# Swapping antibody side chains against a biotin/lipoyl-binding protein

Target, a biotin/lipoyl-binding protein from Flavobacteriaceae (possibly just one domain): MEKKGTTSTQTETKLEKGKTQSIFLPTTGNQRGFILTKWYVKPGDIVKSGDVICEIENKKITMEFETFYSGKIVNTCRLNQKLTNGTEIVKIVGI

Starting antibody Fv, heavy and light variable domains: VH: QVQLQESGAEVMKPGASVKISCKATGYTFTDYNMEWVKQRPGHGLEWIGEIDPGDGDTYYNEKFKGKATFTADTSSNTAYMQLSSLTSEDSAVYYCARLFFWTEYWGQGTTLTVSS VL: DIELTQSPATLSVTPGDSVSLSCRASQSVKNLLHWYQQKSHESPRLLIKYVLVRLSGIPSRFSGSGSGTDFTLSINSVETEDFGMYFCQQTSSAPITFGGGTKLEIK

Predicted starting complex, target first:
């Protein structure tokens, strides 16, 4: 499909049981104004590395976000939330 | 298969300008920003800035404003960086790269030598 | 600008040794810290993204740790192909910045 997004080029990363990691929006210089537009997962869901978990978009592109980590979704940012540099998109705990 | 192919090495005199090219293949050129990075011995890697080839929008590291100018040609899938008013401090290897979010691809590097 | 300070500048080791490379940020970069390897006459290669996430094809002897301002790349039982330069990079704040590098060389 045509949407811009990450393609997994990584080894599956399982978090140690009880350990958490967050995925933050990194800076991209001139690409700004991202909004989280769709969730494919919710807190409590079990995910594996490479699963598409949400979409973000700005005026130029739509991006599918994949999780880096296998584990359980603990927290998500809100639908239609404006994303700034360093915004926590999701937190995942190892199981 | 993503590939970034840079133009060949350049030897230039102080005060001149040079234009380095970066041809992209294996992906939709206008979908991702192109980054430019400078590498000198003893100074490591310096991010120069980026261009969005889709609309020509640019962002420059403040250290390189006035030195570097980015353009992109969507008909040839080629990004360009022009360096002006060359000095010996501009002697370096210059990389184009696609460093967006979770993936990375690098050109092979273009060596620029500025000597009198 | 966020400054990344790598130490030591040079590590001289024998294959089989285990080593740790340090990267310290001038302010918090959260987990937006990445590690590159660069061998002589080659472009940089991404090893580990977001402190912990090893790219496909990167040997398991490489691992990362840390958060905030203090980060470590560990190489367990160095092999001869591991010699070269290692750089950290942050993407927490523009401009994107790199550390000065650590050279890993044979003793």
């Amino acid at each position: 499909m045509e949407k811009k997004g990450t393609t997994s080029t990584q080894t599956e990363t399982k978090l140690e049981k009880g350990k958490t990691q967050s995925i933050f929006l990194p800076t991209t210089g001139n690409q700004r104004g991202f909004i989280l537009t769709k969730w494919y997962v919710k807190p409590g869901d079990i995910v594996k590395s490479g699963d598409v978990i949400c979409e973000i978009e700005n005026k130029k592109i739509t991006m599918e976000f994949e999780t880096f980590y296998s584990g359980k979704i603990v927290n998500t940012c809100r639908l239609n939330q404006k994303l700034t540099n360093g915004t926590e998109i999701v937190k995942i705990v190892g199981i | 298969q993503v590939q970034l192919q840079e133009s060949g090495a350049e030897v230039m005199k102080p005060g001149a300008s040079v234009k380095i090219s970066c041809k992209a293949t294996g992906y939709t050129f206008t979908d991702y920003n192109m980054e430019w990075v400078k590498q000198r011995p003893g100074h490591g890697l310096e991010w120069i800035g980026e261009i969005d080839p889709g609309d020509g929008d640019t962002y420059y590291n403040e250290k390189f404003k006035g030195k570097a100018t980015f353009t992109a040609d969507t008909s040839s899938n080629t990004a360009y960086m022009q360096l002006s008013s060359l000095t010996s401090e501009d002697s370096a290897v210059y990389y184009c790269a696609r460093l967006f979010f979770w993936t990375e691809y690098w050109g092979q590097g273009t060596t620029l030598t500025v000597s009198s | 600008d966020i400054e990344l300070t790598q130490s030591p500048a040079t590590l001289s080791v024998t294959p089989g040794d285990s080593v740790s490379l340090s990267c310290r940020a001038s302010q918090s970069v959260k987990n937006l810290l990445h590690w590159y390897q660069q061998k002589s006459h080659e472009s940089p290669r991404l090893l580990i993204k977001y402190v912990l996430v090893r790219l496909s094809g990167i040997p398991s002897r490489f691992s990362g740790s840390g958060s905030g301002t203090d980060f470590t790349l560990s190489i367990n039982s160095v092999e001869t192909e591991d010699f070269g330069m290692y750089f950290c990079q942050q993407t927490s704040s523009a401009p994107i910045t790199f550390g000065g590098g650590t050279k890993l060389e044979i003793k």

The site includes a polar stretch near the target's N-terminus, a strand and loop running from Q21 to R32, and residues from K59 to Y69. At the start, heavy CDR-H3 lies against target L25, P26, M63, F65 and F68, while light CDR-L1 lies against target F24. Antibody residues are always marked heavy or light, and unmarked residues are the target's. Numbering is sequential along each chain and follows no antibody scheme.

Every structure and effect on binding here is a computed estimate, not a measurement. Each design is compared with the incumbent, the best design so far.

Design 1. I'd call heavy D31N/E35D a predicted winner for binding the target. In CDR-H1, heavy D31 packs on K4 and forms a salt bridge with it. The neutral heavy N31 instead hydrogen-bonds to E2 and rests on I61. An amide plausibly suits acidic and hydrophobic neighbours better than a carboxylate does. Heavy position 35 has no steady contact before or after, but its swap may still contribute. Elsewhere, heavy Y32 gains packing on I61 and heavy F100 on F34, while heavy D57 and light L52 lose contacts. Both swaps carry forward.

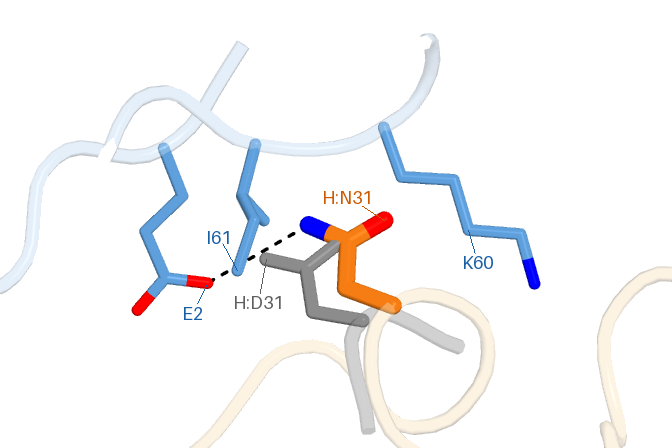
Heavy D31N near target E2, K60 and I61, with the old binder laid onto the new pose, the old side chain gray, the new one orange and target residues blue. These views use one predicted model apiece and draw its polar contacts as dashes; the discussion ignores those that don't recur across predictions.

Design 2. The light L55M/S92L/S93N swaps boost predicted affinity for the target. All three original residues only graze it. In CDR-L2, the flexible light M55 now packs on T9. In CDR-L3, light L92 hydrogen-bonds to N85 through its backbone, and light N93 bonds to N85 too. Heavy D57 and light L52 recover their contacts, though heavy Y32 leaves I61. The gain probably comes from engaging loose edges of the interface, but no single swap can claim it. This becomes the incumbent.

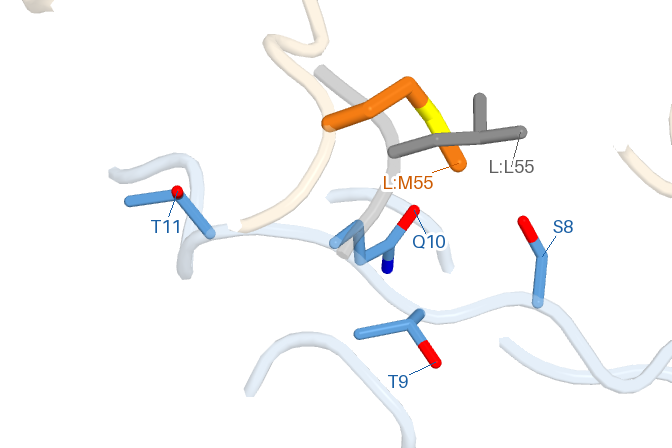
Light L55M beside target S8, T9, Q10 and T11.

Design 3. Summary for heavy F100D/T103E: a large predicted setback. In CDR-H3, heavy F100 packs on the hydrophobic I61 and M63, whereas heavy D100 only brushes T6. Heavy E103 reaches S8, where the threonine had no steady contact. Light K49 also loses Q10 and F68, and light Y50 loses I23. Two new negative charges in one short loop may disturb its fit, but these contacts cannot tell us whether one swap or the pairing is responsible. Neither is kept.

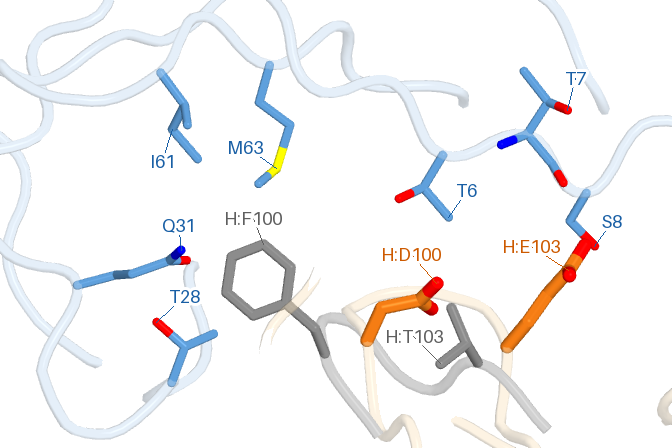
Heavy F100D/T103E with target T6, T7, S8, T28, Q31, I61 and M63.

Design 4. I'd call heavy T58V/F101V with light L52V a loser by a wide margin for predicted binding. Heavy F101 spreads its ring across L25, P26, T28 and M63, and the shorter valine only skims P26 and M63. Light V52 gives up the leucine's packing on Q21, while heavy position 58 stays at the fringe of N30. Both shortened side chains remain hydrophobic, so lost reach is the likely problem. The incumbent stays.

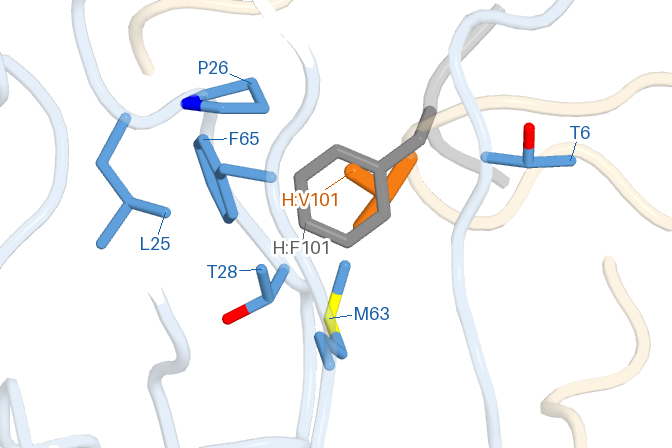
Heavy F101V with target T6, L25, P26, T28, M63 and F65.

Design 5. Heavy T58R with light N31G/A94V severely compromises modelled affinity. In CDR-L1, light N31 hydrogen-bonds to Q21 and the backbone of S22, and packs on F24. Glycine has no side chain and holds none of these. Light V94 gains packing on G29, and heavy R58 stays marginal, while heavy D57, heavy Y59 and light L52 lose contacts. I suspect the missing amide most, since it ties the loop to a target strand. The swaps are dropped.

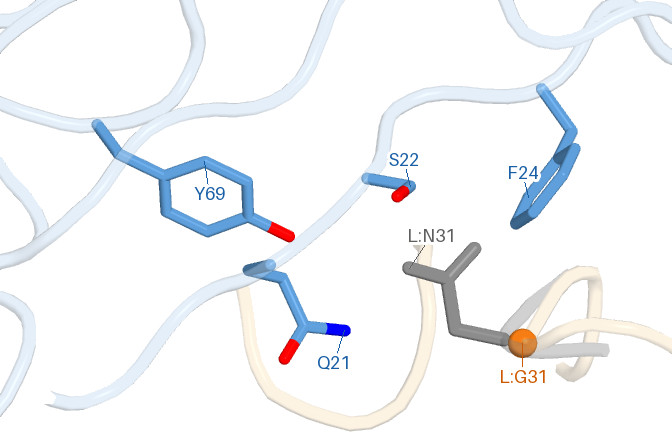
Light N31G beside target Q21, S22, F24 and Y69.

Design 6. Summary for heavy Y32D with light N31W: a major setback in the prediction. No reliable bound arrangement emerges, so there are no new contacts to read. In the incumbent, heavy Y32 has no steady hold on the target, whereas light N31 fits against Q21, S22 and F24. A bulky indole is unlikely to reproduce that small amide's hydrogen bonds, though the added charge on the heavy chain could matter too. The incumbent is unchanged.

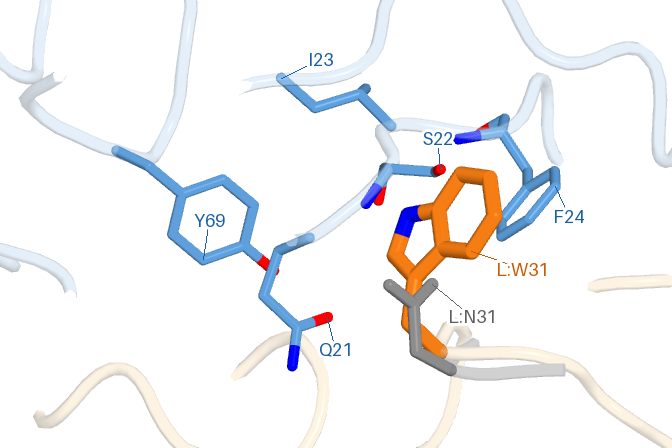
Light N31W laid onto the earlier design's pose, near target Q21, S22, I23, F24 and Y69.

Design 7. I'd call heavy Y32R/T58N neutral for predicted binding. Heavy R32 packs on M63, which arginine's long aliphatic stem allows, and heavy N58 grazes N30 as the threonine did. Heavy D57 gains a salt bridge with target R32, while light Y50 loses I23. The new contacts bring no evident net benefit, and the swaps are not kept.

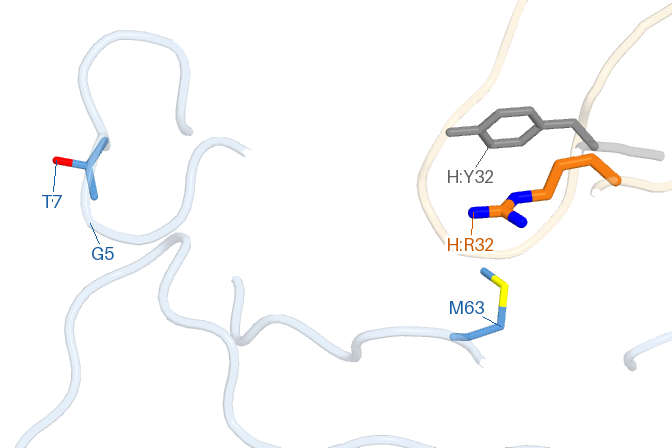
Heavy Y32R near target G5, T7 and M63.

Design 8. Heavy I51P with light L32Q/Y50T is predicted to compromise affinity badly. Light L32 packs on F24 and P26. Glutamine trades this for hydrogen bonds to the backbone of L25 and T27, plus packing on G86. Light Y50 packs on I23 and F68 and bonds to the F24 backbone, but threonine merely brushes P26. Heavy P51 loses a faint contact with N30 and may strain CDR-H2. Light N31 also loses its bond to Q21. New polar contacts apparently do not make up for uncovering hydrophobic surface, and the incumbent stands.

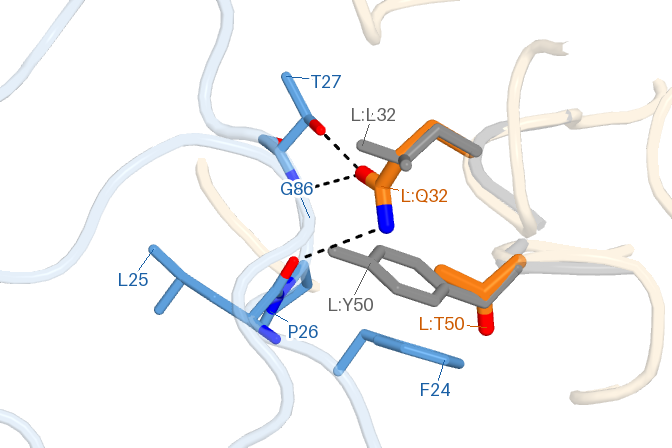
Light L32Q/Y50T with target F24, L25, P26, T27 and G86, the old binder laid onto the new pose.

Design 9. Summary for heavy T58N with light L32F: a steep predicted setback. The complex cannot be placed with confidence. Heavy T58N was part of the neutral design 7, so suspicion falls on light L32F. Phenylalanine keeps the hydrophobic character of the leucine that sits on F24 and P26, but it is larger and flatter. Together with design 8, this suggests that both shape and chemistry matter here. Neither swap carries forward.

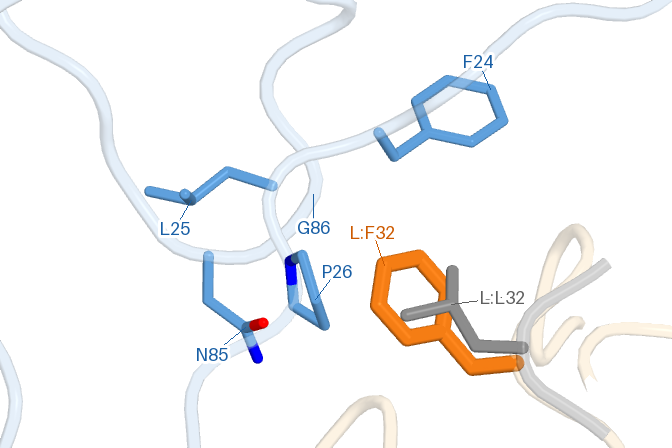
Light L32F near target F24, L25, P26, N85 and G86.

Design 10. I'd call heavy F100D with light S56M/T91A a winner for modelled binding. Light M56 keeps the serine's backbone bond to T9 and its packing on T9 and Q10. Light A91 keeps the backbone bond to T27, which needs no particular side chain. Heavy D100 gives up I61 and M63 and only grazes G29 and N30. Around it, heavy E50 gains a salt bridge with R32, heavy F101 packs on N30 and heavy W102 on E66, while heavy N33, E50 and D57 lose hydrogen bonds involving N30. The benefit may lie in this rearrangement, as the swapped residues' own contacts do not explain it. Heavy F100D also appeared in design 3, so its effect seems to depend on its companions. This is the new incumbent.

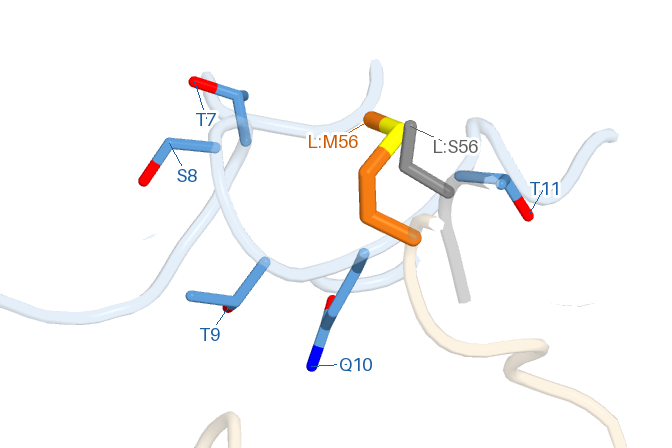
Light S56M beside target T7, S8, T9, Q10 and T11.

Design 11. The light N31T/L92S/N93P swaps sharply compromise expected affinity. Threonine is polar, but it is shorter than asparagine and branched, and light T31 makes only glancing contact with Q21, S22 and F24. Light S92 still hydrogen-bonds to N85, whereas light P93, with no donor to offer, loses that position's bond. The light chain appears to loosen at two separate spots, and the swaps are discarded.

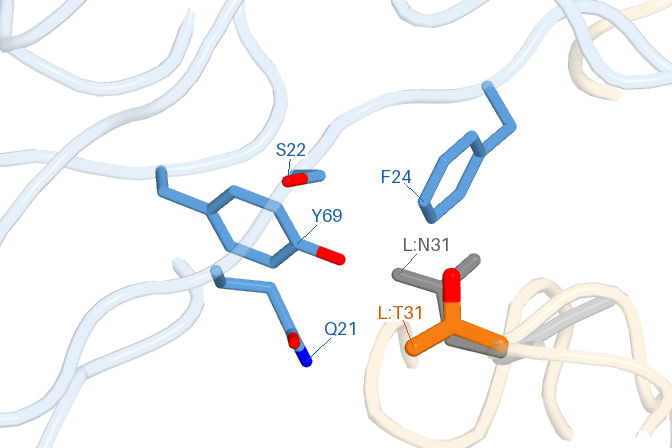
Light N31T beside target Q21, S22, F24 and Y69.

Design 12. Summary for heavy D35E/F101N with light M56S: a large computed setback. Heavy F101 now covers L25, P26, N30, M63 and F65, and the small, polar asparagine only skirts this largely hydrophobic patch. The other swaps restore starting residues, and neither holds a steady contact, so the light chain's backbone bond from position 56 to T9 is gone. The pose shifts, heavy W102 leaves M63, and heavy E50 loses R32. Removing the ring may well unseat its neighbours. The incumbent remains.

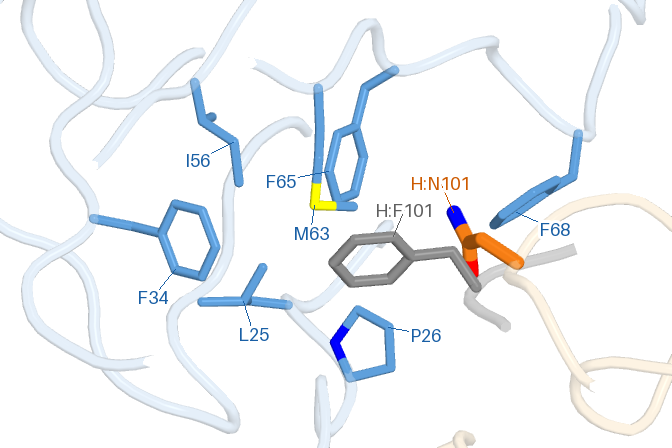
Heavy F101N with target L25, P26, F34, I56, M63, F65 and F68.

Design 13. I'd call heavy E50Q/F101W with light M55H a predicted loser, and by a lot. Heavy W101 covers more target than phenylalanine does, extending to T28, F34 and I56. However, the neutral heavy Q50 exchanges the R32 salt bridge for bonds to the backbone of T28 and N30, and light H55 loses the methionine's packing on Q10. Heavy N31 also leaves I61. These losses may outweigh the extra coverage, or the larger ring may fit poorly. Nothing is kept.

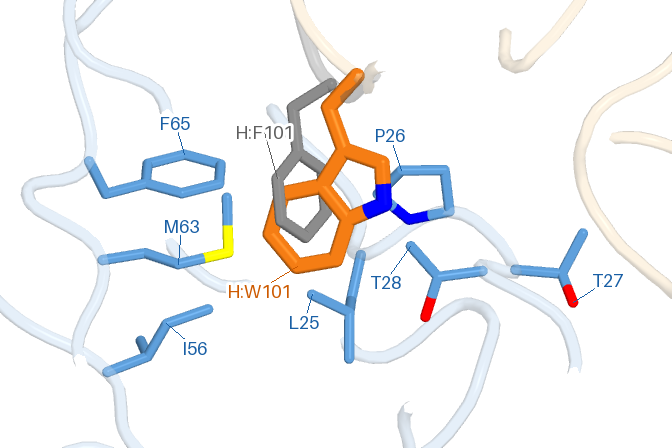
Heavy F101W with target L25, P26, T27, T28, I56, M63 and F65.

Design 14. The heavy N31L/N33A/D55V swaps spare predicted affinity, leaving it about level. Heavy L31 retains the asparagine's backbone bond to Q31 and its packing on I61, neither of which requires an amide side chain. Heavy A33 loses a bond to the N30 backbone. Heavy V55 trades a salt bridge with K59 for packing on K60. These polar contacts look dispensable, perhaps because water competes for them. With no gain, the incumbent stays.

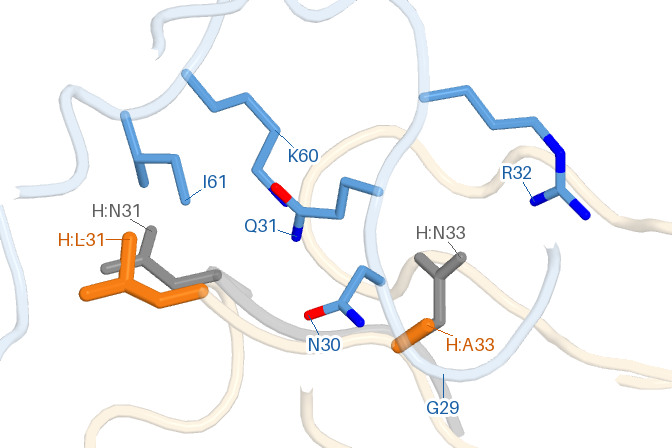
Heavy N31L/N33A with target G29, N30, Q31, R32, K60 and I61.

Design 15. Summary for heavy L99F/F101P with light V53F: a severe modelled setback. Heavy F99 gains packing on T28, but heavy P101 retains only M63 from the phenylalanine's broad footprint, and it constrains the loop. Light F53 keeps F68 and reaches T9, while giving up Q10 and Y69. Next door, light R54 loses its backbone bond to T11. Rings added elsewhere seem unable to replace the one at heavy position 101. These swaps are dropped.

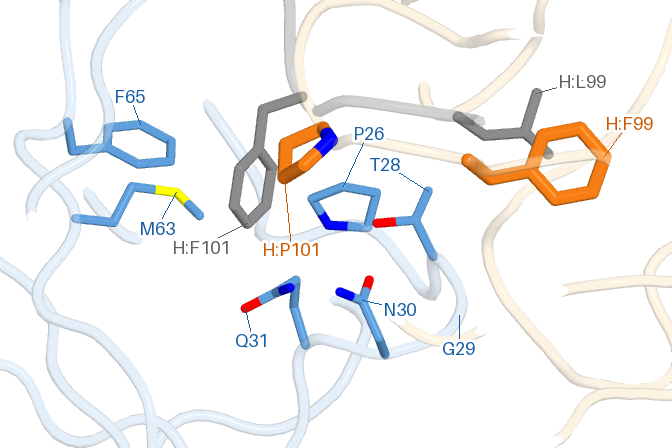
Heavy L99F/F101P with target P26, T28, G29, N30, Q31, M63 and F65.

Design 16. I'd call light A91Y/I96S a loser by a long way for predicted binding. Light Y91 keeps the backbone bond to T27 and adds bonding and packing there, while light S96 loses the isoleucine's faint touch on T27 and T28. Across the interface, heavy E50 loses R32, heavy N31 loses I61 and heavy F101 loses N30, although heavy N33 and E50 gain bonds to that residue. The local contacts do not explain the drop. Changing bulk near the junction of the two chains may reposition the target loop. The incumbent holds.

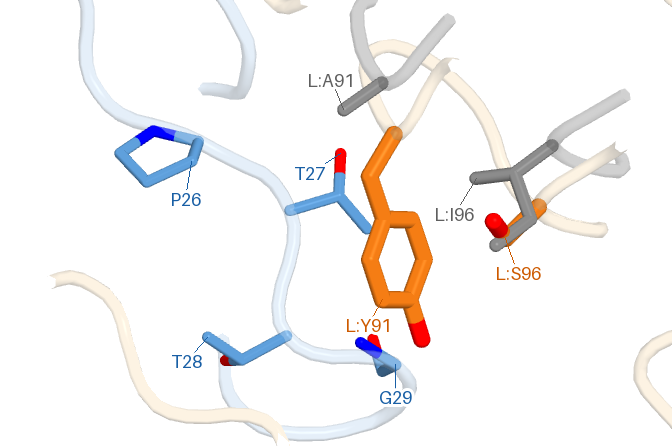
Light A91Y/I96S with target P26, T27, T28 and G29.

The best overall is design 10, which carries heavy D31N/E35D/F100D and light L55M/S56M/T91A/S92L/S93N. It is predicted to bind far better than the start, and its modelled interface is confident.

Final sequences: VH: QVQLQESGAEVMKPGASVKISCKATGYTFTNYNMDWVKQRPGHGLEWIGEIDPGDGDTYYNEKFKGKATFTADTSSNTAYMQLSSLTSEDSAVYYCARLDFWTEYWGQGTTLTVSS VL: DIELTQSPATLSVTPGDSVSLSCRASQSVKNLLHWYQQKSHESPRLLIKYVLVRMMGIPSRFSGSGSGTDFTLSINSVETEDFGMYFCQQALNAPITFGGGTKLEIK

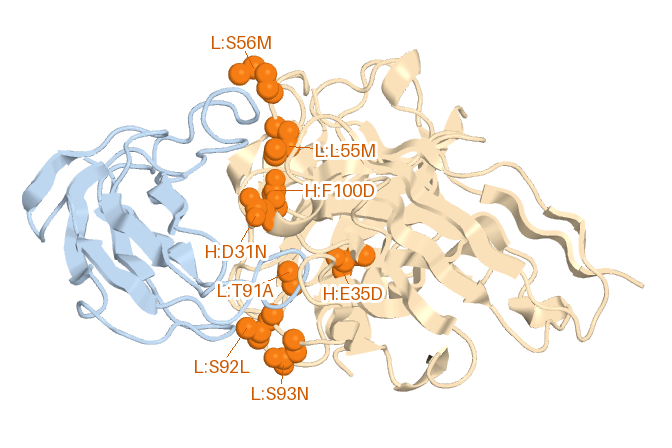
The final complex, with the target pale blue, the binder pale orange and side chains that differ from the start shown as orange spheres.

What does this target want? Because swaps came in groups, the best evidence lies in recurring patterns. The predictions favor an aromatic centre, with heavy F101 on L25, P26, M63 and F65, and the unvaried heavy W102 reaching M63, F65 and F68. Beside it, they favor the small amide of light N31 against Q21 and S22, a medium aliphatic light L32 on F24 and P26, and the ring of light Y50 on F68.

Around that centre, they favor backbone pairing of light positions 54 and 56 with T11 and T9, a small residue at light 91 beside T27, and a hydrogen-bonding side chain at light 93 for N85. An acid at heavy 50 suits R32, and every design that lost this bridge fared much worse, though always with other changes. Heavy positions 31, 33 and 55 appear more forgiving.

The predictions argue against replacing heavy F101, light N31 or light L32, since every design that did so fell far behind. They also caution against adding bulk just to touch more target, because broader local contact repeatedly came with losses elsewhere in the interface.